The surface this binder covers is made largely of loops, with tyrosines and exposed backbone in the middle and charged side chains on either side. It belongs to a redoxin domain-containing protein from Flavobacteriaceae.

Target sequence: MKNLILFIALISTSAIIAQDYPKSLPEFEIWNQNNEKFSQDDVSTESYSYFVYFNPTCRHCQTAFKTLNLHVDKLKNARVKLYPVSTKGQKETLEFFKGFAPKLLDLSNIQILLEDDYKFADVFFVGSYPTAYLYDKQHKLIKVYKGEGEIMGFLDEIK

The starting design is an 88-residue helical minibinder: GLDELVAKHRRRAEALIAQVPGEYDPELLLENLEVRLGRFVRRQALAAQERTGDPDVELEFSEADYEQFKGILQEVAAENREYVRRRQ

Here is the predicted structure of the unmutated complex.
Amino acid sequence: MKNLILFIALISTSAIIAQDYPKSLPEFEIWNQNNEKFSQDDVSTESYSYFVYFNPTCRHCQTAFKTLNLHVDKLKNARVKLYPVSTKGQKETLEFFKGFAPKLLDLSNIQILLEDDYKFADVFFVGSYPTAYLYDKQHKLIKVYKGEGEIMGFLDEIK
Amino acid sequence: GLDELVAKHRRRAEALIAQVPGEYDPELLLENLEVRLGRFVRRQALAAQERTGDPDVELEFSEADYEQFKGILQEVAAENREYVRRRQ
């Protein structure tokens, strides 16, 4: 009985830690749209970094990217690198942008990323579609944005 | 891959969702459950690989595994009810 209580306490501590969003940009290895490896070492240190985790078939994700597309001029002028992270492959992800956010394809400060094994989702503790993460130039977490309605909120935090 | 395994278990998750009381957005609930199921499946696969040393070990979810996932479903459902409430 004492060993069970100790075991439960250790499990509870781990569960609390696992539910927190990573305060420093974690190690990860996924793919760019050319199917080349992309890791935390490739993330810019000259700007803010805005990761947007999404599923191309998700309606709320489609709405979020339509909103980003509508405000593309604000994104172009912001000191931020955009990292959309798709749960689908290159073809379906490209068709998603062509259909819902074609102006974003012309941005110089966007780097589309791909995964198919939930590695990013697990490392970043993704719990919903879409979820976005704003990191500063030192790769420290500023804020997490959940849902399509919150997708533009990161501009308030960029200086 | 993990996408196919997640899709395989989605029907069981939909049956559990049908038992959730209250107002919710069922499409959003299923989408958010998908990512949490994918993470859960990934964690179980990594644990199984560590236990067996086999990177290709096949996963089968027991009833106990689905009970562990039930807590995640309850969290997602609660969040979905709050989302629906805020949009009213």
């Amino acid at each position: 009985m004492k060993n069970l209580i100790l075991f439960i306490a250790l499990i509870s501590t781990s569960a609390i830690i696992a539910q927190d969003y990573p305060k420093s940009l974690p190690e990860f290895e996924i793919w760019n749209q050319n199917n080349e490896k992309f890791s935390q070492d490739d993330v810019s240190t000259e700007s803010y970094s805005y990761f947007v985790y999404f599923n191309p078939t998700c309606r709320h994700c489609q709405t979020a990217f339509k909103t980003l597309n509508l405000h593309v001029d604000k994104l172009k002028n912001a000191r931020v690198k955009l990292y959309p992270v798709s749960t689908k492959g290159q073809k379906e992800t490209l068709e998603f942008f062509k259909g819902f956010a074609p102006k974003l394809l012309d941005l110089s400060n966007i780097q589309i990323l791909l995964e198919d094994d939930y590695k990013f989702a697990d490392v970043f503790f993704v719990g919903s579609y879409p979820t976005a993460y704003l990191y500063d130039k030192q790769h420290k977490l500023i804020k997490v944005y959940k849902g399509e309605g919150e997708i533009m909120g990161f501009l308030d935090e960029i200086k | 891959g993990l996408d196919e395994l997640v899709a395989k278990h989605r029907r069981r998750a939909e049956a559990l969702i049908a038992q959730v009381p209250g107002e919710y957005d069922p499409e959003l609930l299923l989408e958010n459950l998908e990512v949490r199921l994918g993470r859960f499946v990934r964690r179980q696969a990594l644990a199984a690989q560590e236990r067996t040393g086999d990177p290709d070990v096949e996963l089968e979810f027991s009833e106990a595994d689905y009970e562990q996932f039930k807590g995640i479903l309850q969290e997602v459902a609660a969040e979905n009810r709050e989302y629906v409430r805020r949009r009213q």

Its second helix makes most of the contacts, running from the target's R59 and H60, across V126 to Y129, and on to Y118 and D122. All structures and outcomes here are computed, and none has been confirmed by experiment. Mutations are always in the binder, and each variant is compared with the parent, meaning the best design so far.

The first variant combines E34K and R87Y. E34, on helix 2, hydrogen-bonds to the target's N55, while R87, on helix 3, has no steady contact. Owing to the pair, the complex is predicted to weaken. K34 only grazes target Y118, binder E31 takes over the bond to N55, and Y87 hydrogen-bonds to target E150. The charge reversal may be the cost, but the mutations aren't separated.

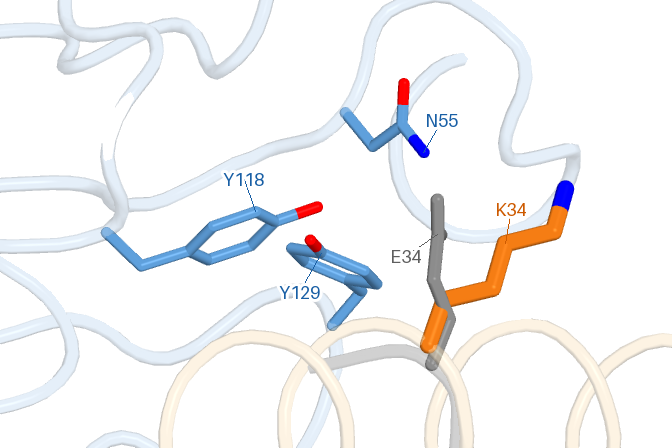
E34K near target N55, Y118 and Y129, with the old side chain gray, the new one orange and target residues blue. Each close-up shows one of several predicted models, with close polar atoms joined by dashes; the text follows the consensus of the predictions, so the two can differ.

Next come G38M and R42V, both on helix 2. G38 hardly reaches target Y118, whereas R42 packs against Y118 and K119 and forms a salt bridge with D122. Under these mutations, the modelled interface becomes neither stronger nor weaker, so the parent stays. The pose shifts, with both new residues against Y118 and V42 also touching D122. Added nonpolar packing may offset lost charge pairing.

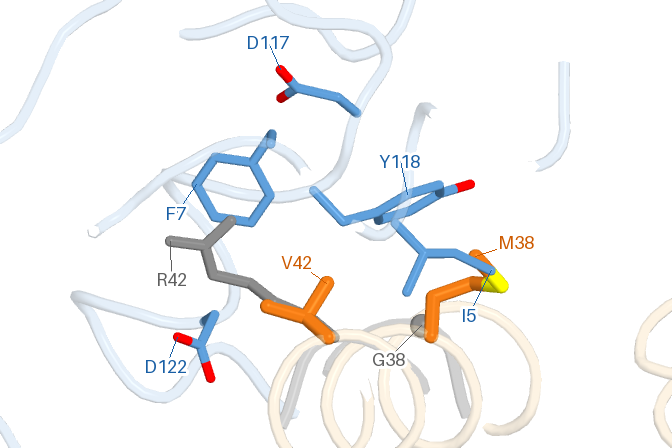
G38M and R42V near target D117, Y118 and D122, with the old binder laid onto the new pose.

V35L is paired with Q74R. V35 lies mid-interface on the target's V126 to Y129 stretch, and Q74, on helix 3, makes no lasting contact. Predicted affinity improves, and this becomes the parent. L35 keeps valine's partners and also reaches target Y53 and Y118, while R74 stays off the target. Leucine's extra reach into this aromatic site is the likely explanation, though it isn't tested alone.

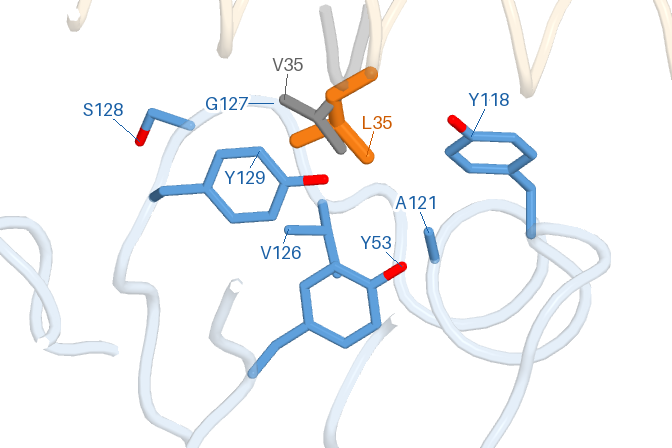
V35L among target Y53, Y118 and V126 to Y129.

R39G removes an arginine that hydrogen-bonds to the target backbone at A121 and V126, packs around F125 and pairs with D122. In this variant, the binder's predicted hold is weaker. G39 barely brushes target Y118 and D122. Glycine has no side chain to replace those interactions, and it may also loosen the helix.

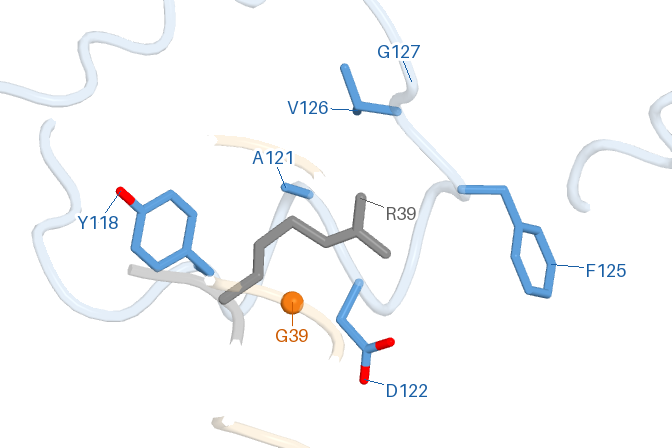
R39G beside target A121, D122, F125 and V126.

L35Y puts an aromatic ring where leucine meets target Y53, Y118 and V126 to Y129. Owing to this mutation, the modelled complex weakens. The binder adopts a different pose, with Y35 against target F125 instead. The original site probably can't accommodate such a large, rigid side chain.

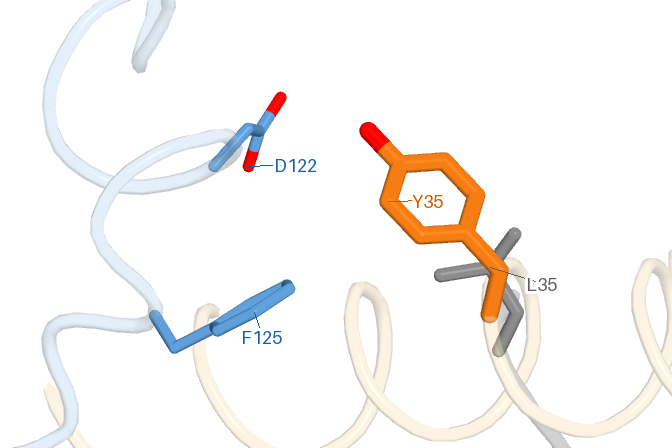
L35Y with target D122 and F125, the old binder laid onto the new pose.

R36T and R39A replace two arginines, the first resting on target G127 and the second engaging A121, D122, F125 and V126. Under the pair, the interface is expected to become weaker. The pose changes, T36 has no steady contact, and A39 scarcely touches D122. This fits a need for reach at 39, although R36T may contribute.

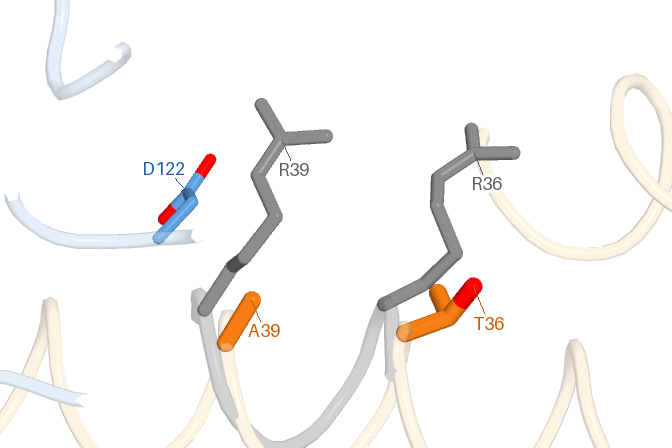
R36T and R39A with target D122, the old binder laid onto the new pose.

A45R changes an alanine farther along helix 2 that has no steady target contact. Predicted affinity rises, and the mutation joins the parent. R45 forms a salt bridge with target D117, though binder R39 loses its bridge to D122. The long, positive side chain apparently recruits an acid that alanine couldn't reach.

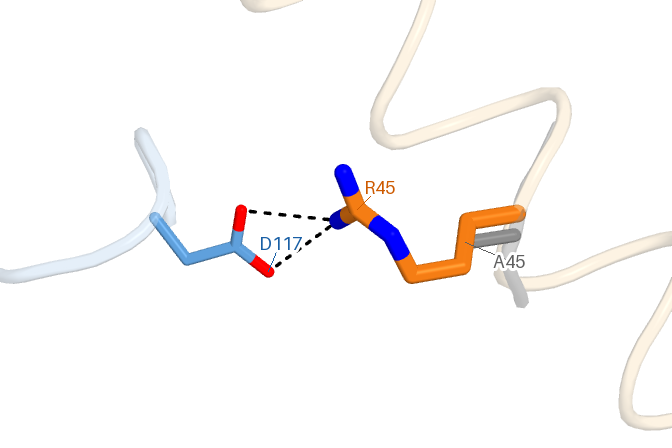
A45R and target D117.

D3E lengthens an acid on helix 1 that hydrogen-bonded to target Y118 at the start but has no steady contact in this parent. The binder's computed hold is essentially unchanged, and D3 is kept. E3 doesn't engage the target either, as seems reasonable for a conservative swap outside the interface.

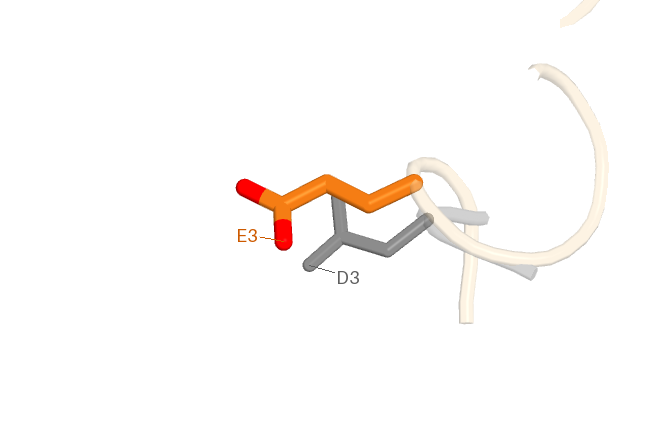
D3E, with no target residue close enough to draw.

E27R comes with L35I. E27 forms a salt bridge with target R59, and L35 occupies the central aromatic site. Owing to these mutations, the complex weakens in the prediction. R27 trades the bridge for a hydrogen bond to the backbone of target T57, and I35 loses Y53, Y118 and G127. Isoleucine branches close to the backbone, as valine does, which may limit its reach. Either loss could matter.

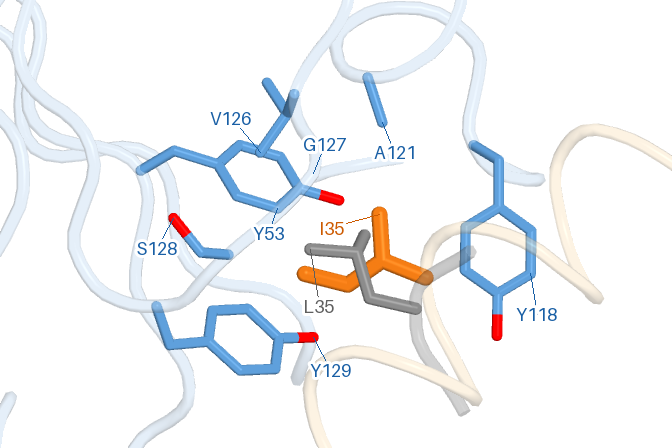
L35I among target Y53, Y118 and V126 to Y129.

The next variant carries V20Q and E31M. V20 is a loop residue without steady target contact, and E31, on helix 2, lies against target C58 and Y129. Under the pair, the predicted interface becomes stronger, and both are carried forward. M31 packs on N55 as well as C58 and Y129, while Q20 stays off the target. A nonpolar chain plausibly suits cysteine and tyrosine better than a carboxylate does, although V20Q could help indirectly.

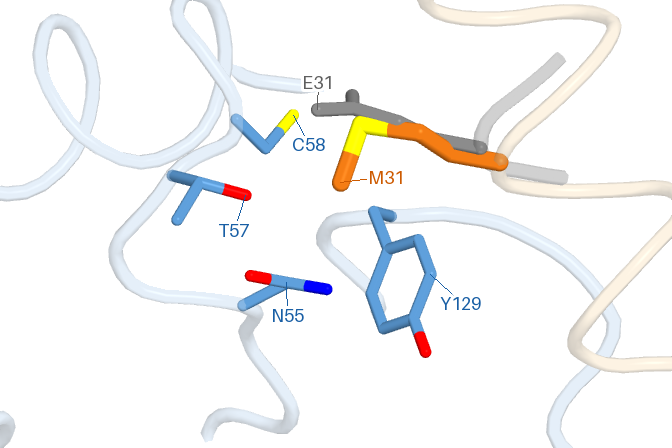
E31M beside target N55, T57, C58 and Y129.

E27R returns, now with R39Q. E27 pairs with target R59, while R39 packs on Y118 and F125 and bonds to the A121 and V126 backbone. Predicted affinity stays about level, and the parent stands. R27 again finds the T57 backbone, and Q39 keeps the V126 hydrogen bond while packing on Y118, A121 and D122. Length and a hydrogen-bond donor may matter more than charge at 39. The result also points to L35I as the likelier culprit earlier.

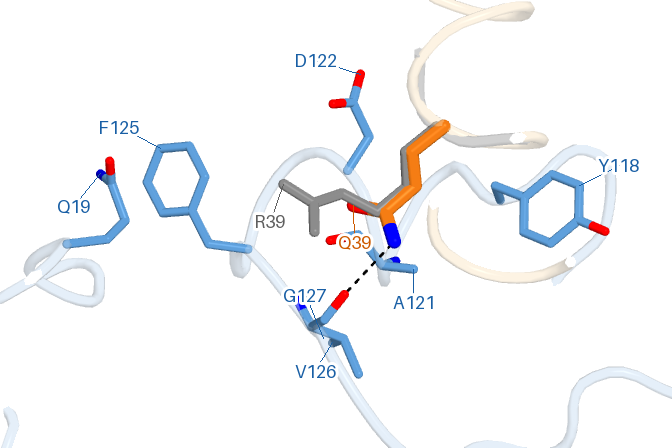
R39Q near target Y118, A121, D122 and V126.

L35N and R45E replace the central leucine and the arginine paired with target D117. In this variant, the binder's modelled hold is weaker. N35 hydrogen-bonds to target Y53 and Y129 but gives up most of leucine's packing, and E45 has no steady contact. The new hydrogen bonds apparently can't cover the combined loss of nonpolar contact and a salt bridge.

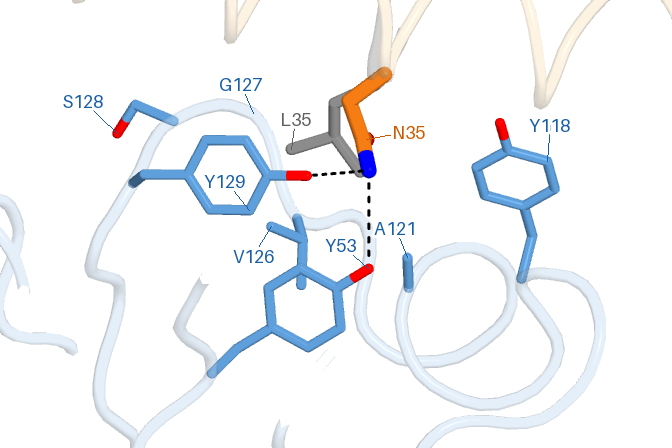
L35N among target Y53, Y118 and V126 to Y129.

L28H is tried with E34Q. L28, on helix 2, rests on target H60 and Y129, and E34 by now only skims Y118. With both mutations, the predicted complex stays about as stable as before, and neither is kept. H28 still packs on H60 and hydrogen-bonds to the Y129 backbone, while Q34 behaves like glutamate. At 28, a polar bond may be a fair exchange for some packing.

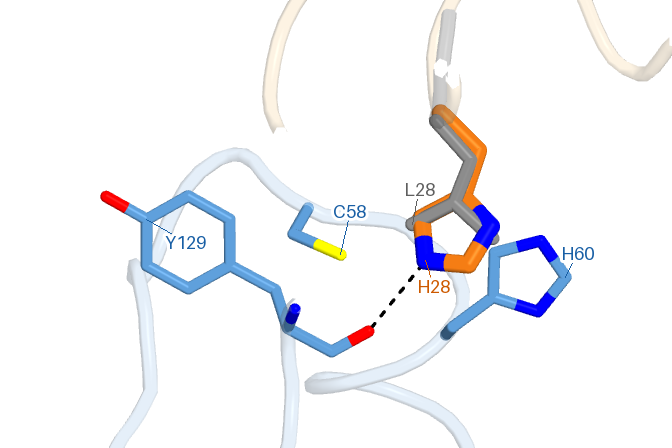
L28H beside target C58, H60 and Y129.

L2Y and E34L alter two peripheral residues: L2, on helix 1, no longer has a steady contact, and E34 just grazes target Y118. Under these mutations, the computed interface becomes much weaker. The binder takes a different pose, with L34 on Y118 and Y2 off the target. The contacts don't explain so large a drop, or which mutation causes it.

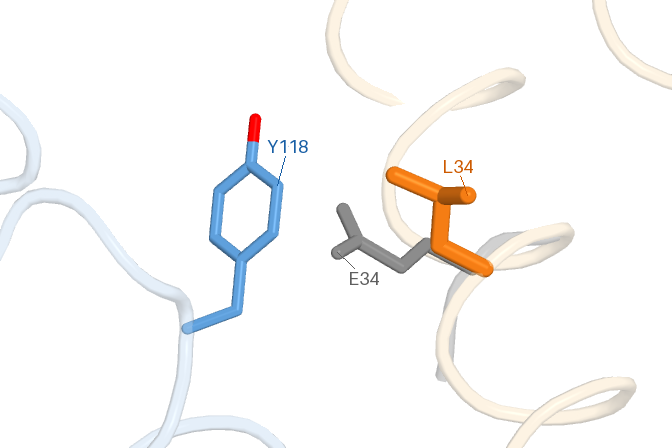
E34L and target Y118, with the old binder laid onto the new pose.

L28Y is combined with R42E. L28 touches target H60 and Y129, while R42 lies along D117 to K119, bonds to the D117 backbone and pairs with D122. Predicted affinity declines. Y28 packs on C58 and H60 and bonds to the Y129 backbone, but E42 retains only K119. An acid between target D117 and D122 is a plausible cause, though binder D25 also loses its hydrogen bond to H60.

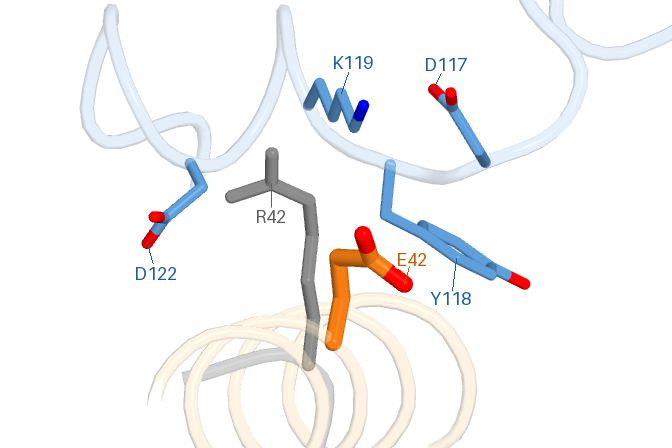
R42E near target D117, Y118, K119 and D122.

L35D and R87E put acids in place of the central leucine and a helix 3 arginine with no steady contact. Here the binder's predicted hold is far weaker. D35 touches target Y118 and hydrogen-bonds to Y129 but loses leucine's other partners, and E87 sits near target E148. Burying a charge is probably costly, and repulsion at 87 may add to it.

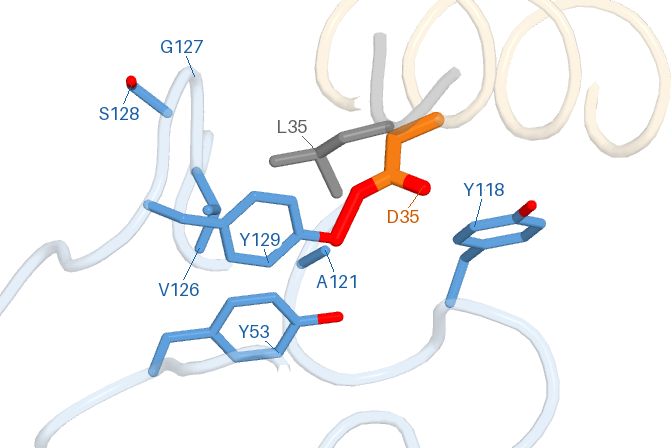
L35D among target Y53, Y118 and V126 to Y129.

M31L swaps the methionine lying on target N55, C58 and Y129 for a branched side chain. The modelled complex holds about as well as before, so M31 stays. L31 keeps C58 and Y129 but not N55, which suggests that nonpolar contact with the first two is what counts.

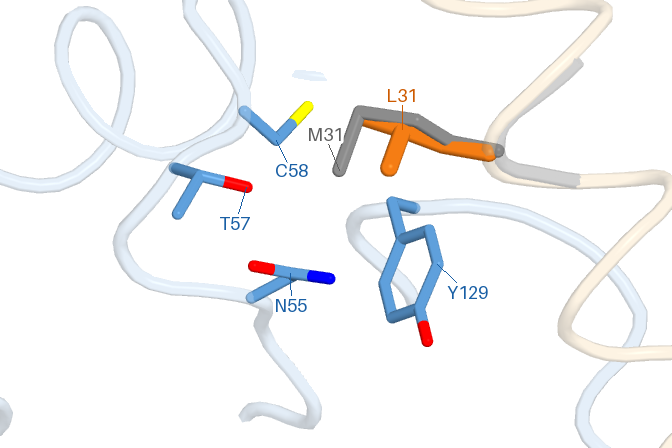
M31L beside target N55, T57, C58 and Y129.

D25G is paired with R42E. D25, in the loop before helix 2, forms a salt bridge with target R59 and a hydrogen bond to H60, while R42 engages D117 to K119 and D122. Under the pair, the interface is predicted to become far weaker. G25 has no steady contact and E42 barely reaches D117 and K119. Binder R45 also loses D117, and binder Y83 loses H60. Disrupting both ends of the interface probably explains the size of the drop.

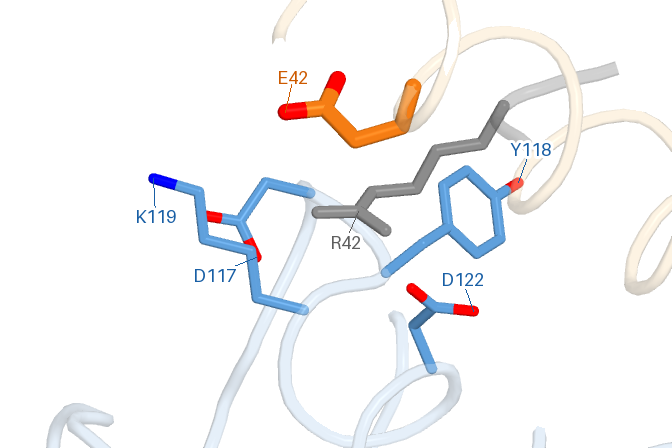
R42E with target D117, Y118, K119 and D122.

The best design overall carries V20Q, E31M, L35 in place of valine, A45R and Q74R. Its modelled interface is confident, and its predicted binding is far better than that of the starting design.

Final sequence: GLDELVAKHRRRAEALIAQQPGEYDPELLLMNLELRLGRFVRRQRLAAQERTGDPDVELEFSEADYEQFKGILREVAAENREYVRRRQ

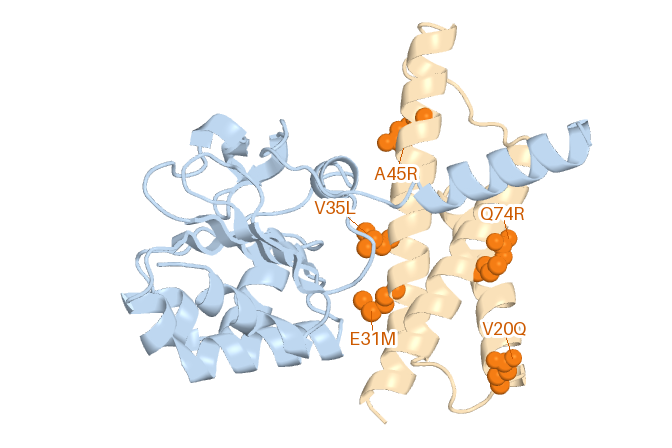
The final complex, with the target pale blue, the binder pale orange and side chains that differ from the start as orange spheres.

For this target, the predictions favor a helix with a nonpolar center and complementary charges at its ends. Binder position 35 does best as leucine, reaching target Y53, Y118 and V126 to Y129, while methionine or leucine at 31 covers C58 and Y129. Position 39 wants a long side chain that donates a hydrogen bond to the V126 backbone, with arginine or apparently glutamine serving. Binder N32 and R36 add backbone bonds along the same target loop.

At one end, the favored design presents arginines at 42, 43 and 45 to target D117 and D122, though valine at 42 is tolerated alongside M38. At the other, binder D25 and E27 face R59, with E27 seemingly dispensable, and D25, L28 and Y83 meet H60. The predictions argue most directly against tyrosine at 35 and glycine at 39. On evidence from paired mutations, they also disfavor isoleucine, asparagine or aspartate at 35, alanine at 39, lysine or leucine at 34, acids at 42 or 45, and removing the side chain of D25.